The target is a protein from Microcoleaceae that contains a lysozyme inhibitor LprI N-terminal domain.

Target sequence: MSFKSSKTGKHLLLTGLVVSLGLWATPATSQTTATDSQVTAFVEALRQAAPPQSNNDGMYSAWQVLPGIIPDWTKRCTGQQLTAAQFEADATAARNTVTCIARRELNNQMQARGNNQAAAVRGAACWWMTGKYDGCNSGFQAQYVQKVVNVYQQQVSGSSQR

Starting binder sequence: SKQEEEYKVLIEFLIKAIEKELKKYGGKMPWAEELLEKAKKVKNLERKIFILFQLLAALGGGDYVDIIDRLDTKQLEEEIKKL

Predicted complex (target, then binder):
Amino acid sequence: MSFKSSKTGKHLLLTGLVVSLGLWATPATSQTTATDSQVTAFVEALRQAAPPQSNNDGMYSAWQVLPGIIPDWTKRCTGQQLTAAQFEADATAARNTVTCIARRELNNQMQARGNNQAAAVRGAACWWMTGKYDGCNSGFQAQYVQKVVNVYQQQVSGSSQR
Amino acid sequence: SKQEEEYKVLIEFLIKAIEKELKKYGGKMPWAEELLEKAKKVKNLERKIFILFQLLAALGGGDYVDIIDRLDTKQLEEEIKKL
């Protein structure tokens, strides 16, 4: 196996400022990933779409995260492993952790769905509830996913207010 | 109601699937066993389903990766048709 690496950078240094004028358009990469506003809207949609909490149901934070995954998610996303109790007590850490996970999954689905926002949000919401991007086409799963999409769309329409 | 009966069928399916997965862990997943018992006590059916789906997803290990092979939507649809 051979690796070919072009050293065109040296040529660009010799040709000077014309190439460096920022004529590089990178709209394709920015169009295939979620913006911060889109991630924020999705994170809020996950919070609002969750069914009403009940006493002592064993889930943690406003996003109602499973206790068993919190140590791994917090370590991966923030570098500091938290217990479920620490996660419950620290709303900033909880939001940052959920945002990190949600960004990863929304980006994955925007790339997979050709930047179709509604389809990407559906896939990411399906994953949030079931661990799979597909299979949420009927029943409770479809109702949940549609609720997430509806809240997401409201959030992006009024993102300056939220 | 018809939707309420469908939710109860889904809940029964999810609990059985979770119990099957927990047997594979041989008692080494106490947080999941405790969560399952808490979820069984939840009265709101949508909330119960929401917890049970996530719990089943997590029992595949890691970050929800590829656990859903344990949930067969065709089997679920067949169980609902029996209503």

All structures and binding outcomes here are computed predictions, with no laboratory measurement behind them.

## Trial 1: Met29 and Leu35

What does M29L+L35Q do to the starting binder? The pair is predicted to be advantageous and becomes the working design. In the binder's second helix, Leu35 rests against target Gly58 and Met59. Gln35 keeps Gly58, trades Met59 for Leu66 and hydrogen-bonds to the backbone of target Asp57. An amide suits an exposed loop backbone, which may explain the gain. Binder loop position 29 has no lasting target contact either way, but its contribution cannot be separated.

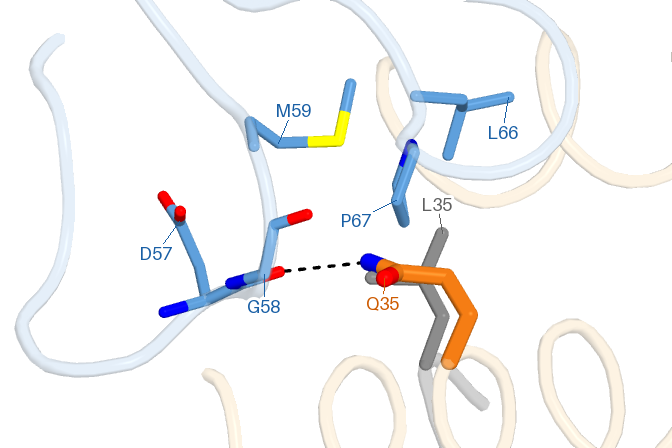
L35Q beside target Asp57, Gly58, Met59 and Leu66, with the old side chain gray, the new one orange and target residues blue. These views use one predicted model apiece and draw its polar contacts as dashes; only those that persist from model to model count as bonds in the text.

## Trial 2: Glu46 and Ala57

How does E46A+A57L fare in the binder's third helix? It is predicted to be severely damaging and is dropped. Binder Ala46 still touches target Phe140, as the glutamate did. Binder Leu57 presses against target Thr130 and Gly131, which the alanine only grazed, while binder Gln54 loses its backbone hydrogen bond to target Met129. The bulkier leucine may wedge the two backbones apart.

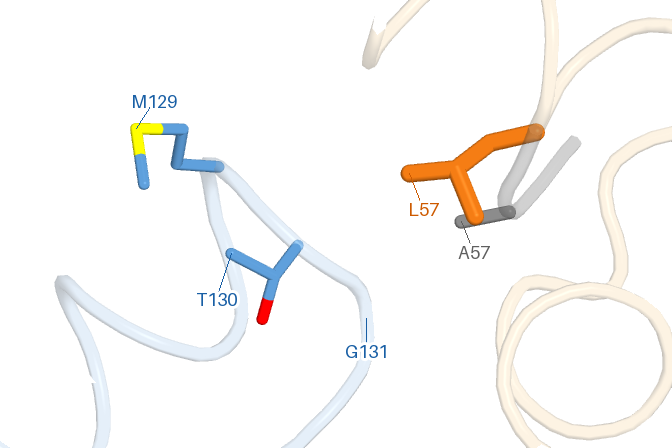
A57L next to target Met129, Thr130 and Gly131.

## Trial 3: Ala58 and Gly62

Does A58V+G62A improve on the working design? No, it is predicted to be damaging. Binder Val58, in the third helix, fills out the alanine's faint contact with target Leu66 and Ile69. In the fourth helix, binder Ala62 lacks the glycine's backbone hydrogen bond to target Arg76, and binder Tyr64 leaves target Trp128. The added hydrophobic contact apparently does not offset these changes.

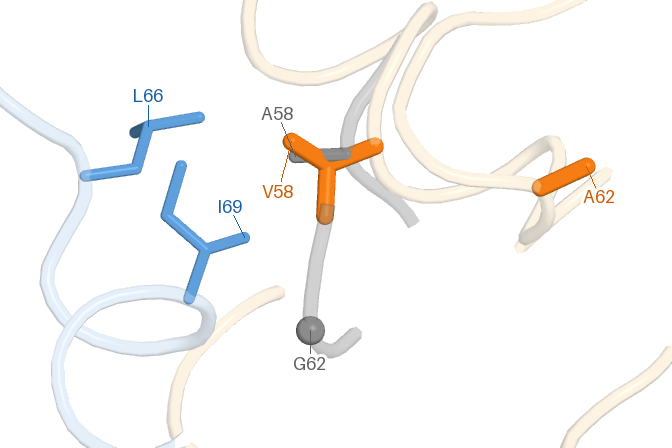
G62A and A58V with target Leu66 and Ile69, the old binder overlaid on the new pose.

## Trial 4: Phe53 and Ala58

What follows from F53E+A58I? A strongly damaging effect is predicted. The ring of binder Phe53, in the third helix, lies against target Met129, Thr130 and Gln141. Glu53 keeps Met129 and hydrogen-bonds to Gln141 but loses Thr130. Binder Ile58 leans on target Leu66 and Ile69. A carboxylate beside methionine may be costly, as may crowding at position 58.

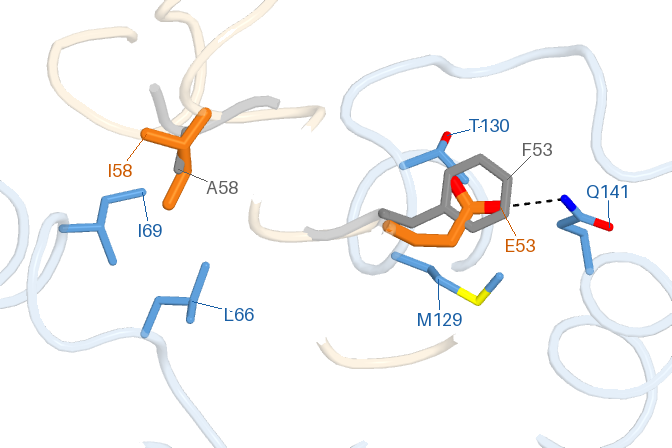
F53E and A58I among target Leu66, Ile69, Met129, Thr130 and Gln141.

## Trial 5: Phe50 and Asp66

Can the binder accommodate F50H+D66E? This combination is predicted to be damaging. Binder Phe50, in the third helix, nestles among target Ala50, Pro51, Met129, Phe140 and Tyr144. His50 loses Ala50 and Phe140, and its smaller, polar ring probably suits this hydrophobic pocket less well. In the fourth helix, binder Glu66 gives up the aspartate's marginal contact with target Gly131 and Lys132.

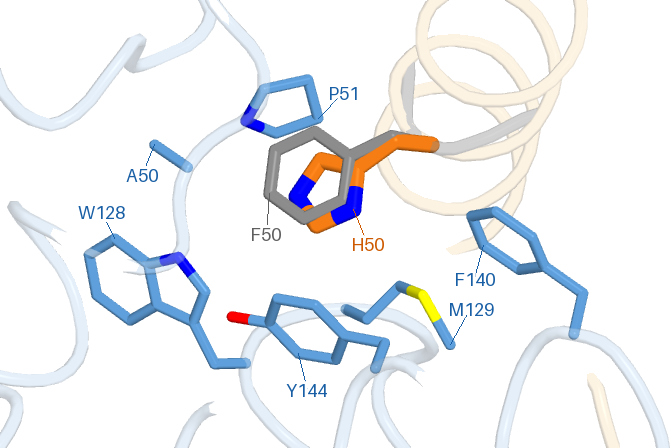
F50H amid target Ala50, Pro51, Met129, Phe140 and Tyr144.

## Trial 6: Arg47 and Ile51

What happens with R47N+I51V, both in the third helix? The result is predicted to be damaging. Binder Arg47 forms a salt bridge with target Asp57 and hydrogen-bonds to target Gln64 and the Pro51 backbone. The short, neutral Asn47 merely touches Pro51. Binder Val51 retains the isoleucine's contacts with target Asp57 and Met59. The lost polar bonds are the visible difference, but the pair does not establish them as the cause.

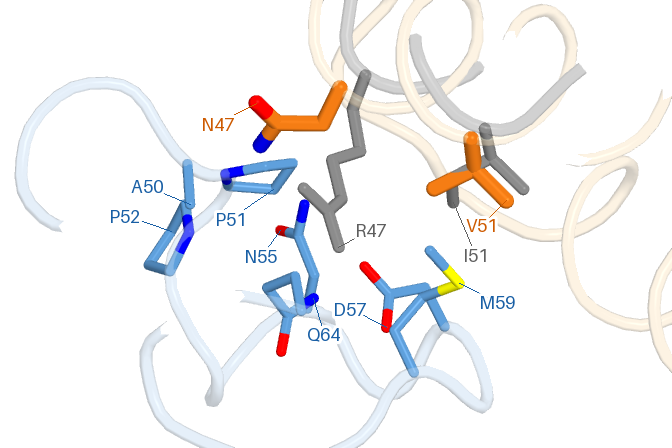
R47N and I51V near target Pro51, Asp57, Met59 and Gln64.

## Trial 7: Arg47 and Gly62

How does R47K+G62H compare with the working design? It is predicted to be damaging. Binder Lys47 preserves the salt bridge to target Asp57, with its hydrogen bonds moving to target Ser54 and the Pro52 backbone. Binder His62 loses the glycine's bond to target Arg76 and only brushes target Trp127. Since the charge pairing survives, the histidine may be the poorer fit.

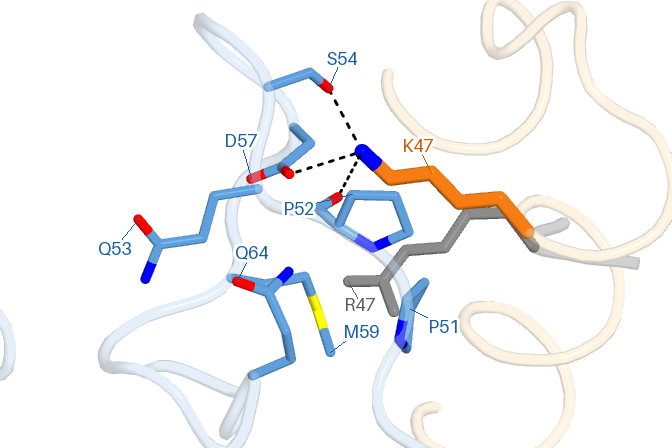
R47K alongside target Pro51, Pro52, Ser54, Asp57 and Gln64.

## Trial 8: Ala58 and Asp63

Is A58N+D63S worth keeping? No, the prediction is that it is damaging. Binder Asp63, in the fourth helix, hydrogen-bonds to target Trp73 and forms salt bridges with target Arg76 and Arg104; Ser63 holds none of these. Binder Asn58 puts a polar amide against hydrophobic target Leu66 and Ile69. Either mutation could be responsible, though each larger residue tried at position 58 has come with a setback.

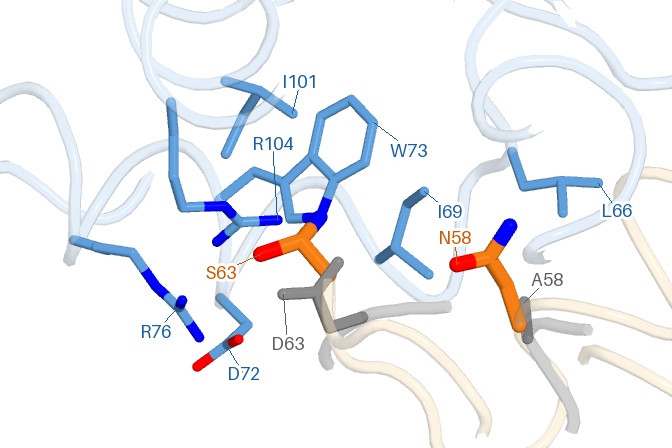
D63S and A58N with target Leu66, Ile69, Trp73, Arg76 and Arg104.

## Trial 9: Phe53 and Asp66

What is the effect of F53L+D66S? Together they are predicted to be damaging. Binder Leu53 keeps the phenylalanine's contacts with target Met129, Thr130 and Gln141. Binder Ser66 settles closer than the aspartate to target Gly131 and Lys132, adding a backbone hydrogen bond to Gly131. These contacts do not explain the decline, and the working design stays unchanged.

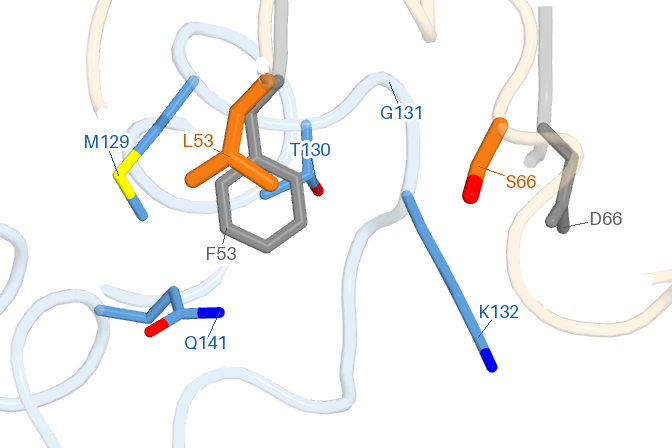
F53L and D66S facing target Met129, Thr130, Gly131, Lys132 and Gln141.

## Trial 10: Leu10 and Phe53

Where does L10T+F53M leave the design? This pair is predicted to be damaging and is discarded. Binder Met53 reaches target Met129 and Gln141 but not Thr130. In the first helix, binder Thr10 loses the leucine's slight touch on target Gln141, and farther away binder Asp63 parts from target Arg104. The direct changes are modest and give no clear explanation.

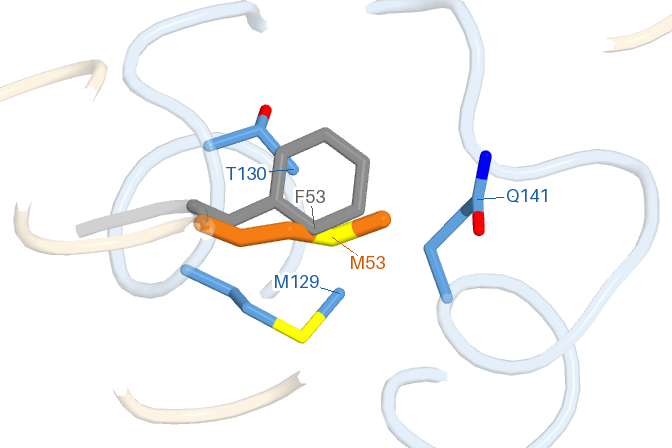
F53M beside target Met129, Thr130 and Gln141.

## Trial 11: Gly62 and Thr73

What does G62T+T73S bring? It is predicted to be advantageous, so both mutations join the working design. Binder Thr62 exchanges the glycine's bond to target Arg76 for contact with target Gly131 and Lys132. Binder Asp63 also releases target Trp73 and Arg76, suggesting that the fourth helix shifts. Threonine may support an arrangement that alanine and histidine did not. Binder position 73, in the fifth helix, has no persistent target contact before or after, although an indirect effect remains possible.

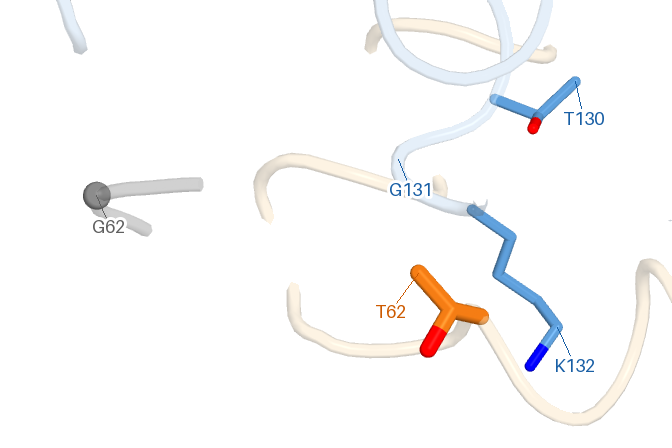
G62T by target Thr130, Gly131 and Lys132, the old binder superimposed on the new pose.

## Trial 12: Gln3 and Lys38

Does Q3S+K38L make a difference? It is predicted to be tolerated, with no real change, and is not carried forward. In the first helix, binder Ser3 drops the glutamine's glancing contact with target Gln143. In the second, binder Leu38 lies against target Asp57 as the lysine did. That lysine formed no salt bridge there, which may be why its charge seems dispensable.

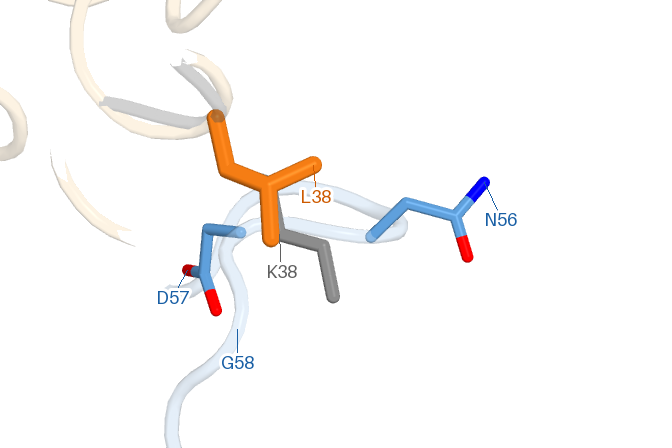
K38L near target Asn56, Asp57 and Gly58, the old binder overlaid on the new pose.

## Trial 13: Gln35 and Arg47

How is Q35I+R47K received? The pair is predicted to be tolerated but no better, so the working design stands. Binder Ile35 touches target Gly58 and Pro67, losing Leu66 and the hydrogen bond to Asp57. Binder Lys47 again keeps the salt bridge to target Asp57 and bonds to Ser54 and the Pro52 backbone. The glutamine's hydrogen bond therefore looks replaceable, and lysine at 47 need not be harmful.

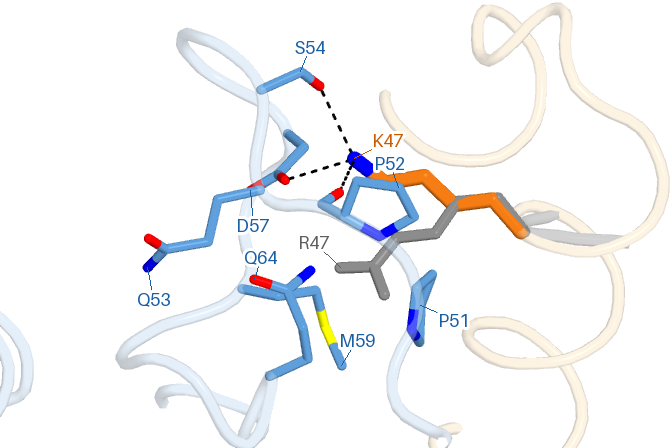
R47K with target Pro52, Ser54, Asp57 and Gln64.

## Trial 14: Leu10 and Gln54

What comes of L10A+Q54M? An even result: it is predicted to be tolerated and is not adopted. Binder Met54, in the third helix, swaps target Leu66 for Met59 but keeps both the contact and the backbone hydrogen bond with target Met129. Because that bond uses the main chain, it can outlast a side-chain change. Binder Ala10 loses only the leucine's weak contacts with target Phe140 and Gln141.

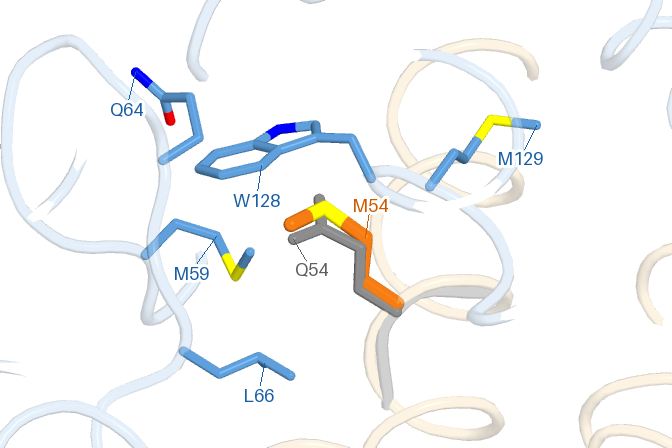
Q54M among target Met59, Leu66 and Met129.

## Trial 15: Gln3 and Phe53

Does Q3K+F53R shift the balance? No, it is predicted to be tolerated, and the working design is retained. Binder Arg53 leaves target Thr130, stays against Met129 and hydrogen-bonds to Gln141. Binder Lys3 gains a hydrogen bond to target Gln143 as binder Tyr7 loses its own. Arginine's long hydrocarbon stem may cover the methionine better than glutamate did, though the accompanying mutations and working designs differ.

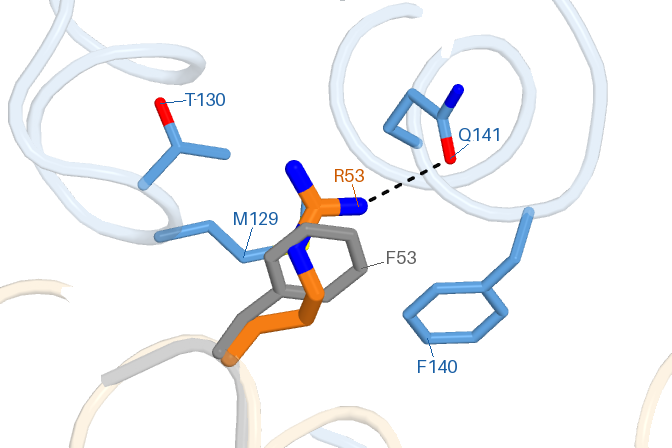
F53R next to target Met129, Thr130 and Gln141.

## Trial 16: Tyr7 and Asp66

What about Y7W+D66V? These mutations are predicted to be tolerated, without a gain, and are left behind. In the first helix, binder Trp7 keeps the tyrosine's contact with target Phe140 but not its hydrogen bond to target Gln143, which binder Gln3 picks up. Binder Val66 still touches target Lys132, without the salt bridge that the aspartate makes in the working design. Neither lost bond appears essential.

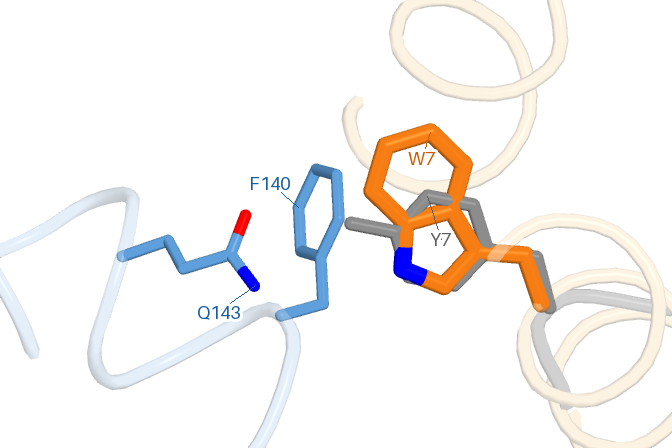
Y7W beside target Phe140 and Gln143.

## Trial 17: Arg47 and Phe53

How does the binder respond to R47A+F53L? It holds level: the pair is predicted to be tolerated and is not kept. Binder Ala47 loses the arginine's salt bridge and hydrogen bonds, only skimming target Pro51 and Pro52. Binder Leu53 keeps target Met129 and exchanges Thr130 and Gln141 for Phe140. Solvent-exposed polar bonds often add little net stability, which may apply here. This also cautions against blaming position 47 alone in trials 6 and 7.

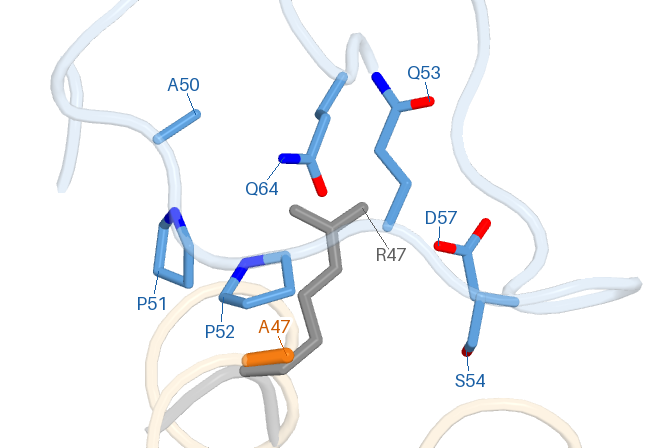
R47A with target Pro51, Pro52, Asp57 and Gln64.

## What the target wants

The best design is the one from trial 11, carrying M29L+L35Q+G62T+T73S. It is predicted to bind far better than the starting binder, with a confidently modelled interface.

Final binder sequence: SKQEEEYKVLIEFLIKAIEKELKKYGGKLPWAEEQLEKAKKVKNLERKIFILFQLLAALGGTDYVDIIDRLDSKQLEEEIKKL

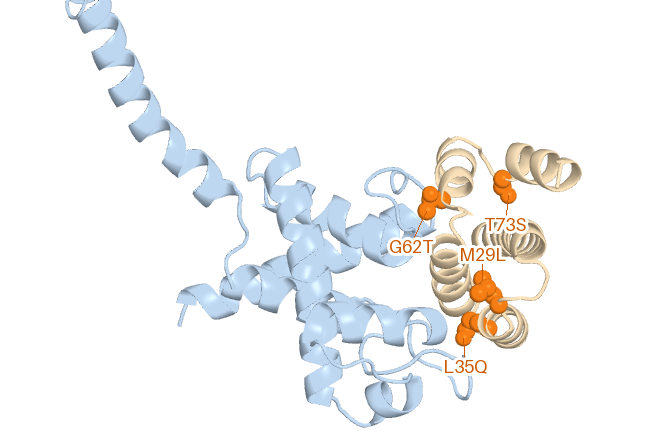
The whole final complex, with the target pale blue, the binder pale orange and side chains that differ from the start as orange spheres.

The predictions favor an interface centred on the binder's third helix. Binder Phe50 supplies a hydrophobic ring for the pocket around target Pro51, Met129 and Tyr144. Binder position 53 covers target Met129 with phenylalanine, although leucine and arginine each pass in a tolerated pair. Binder position 54, as glutamine or methionine, maintains the backbone hydrogen bond to that same residue.

Around this centre, the predictions favor threonine at binder position 62, against target Gly131 and Lys132, and glutamine at 35, beside target Asp57 and Gly58, with isoleucine a possible alternative. Both arrived with a second mutation, so neither earns sole credit. Tyrosine or tryptophan at binder position 7 covers target Phe140, while the charges at binder positions 38, 47 and 66 appear optional in the final design.

The predictions argue against enlarging binder Ala57 or Ala58, and against histidine at binder position 50, glutamate at 53, and alanine or histidine at 62. These warnings all come from paired mutations, but together they suggest keeping the central pocket hydrophobic and leaving small side chains where the two proteins already sit close.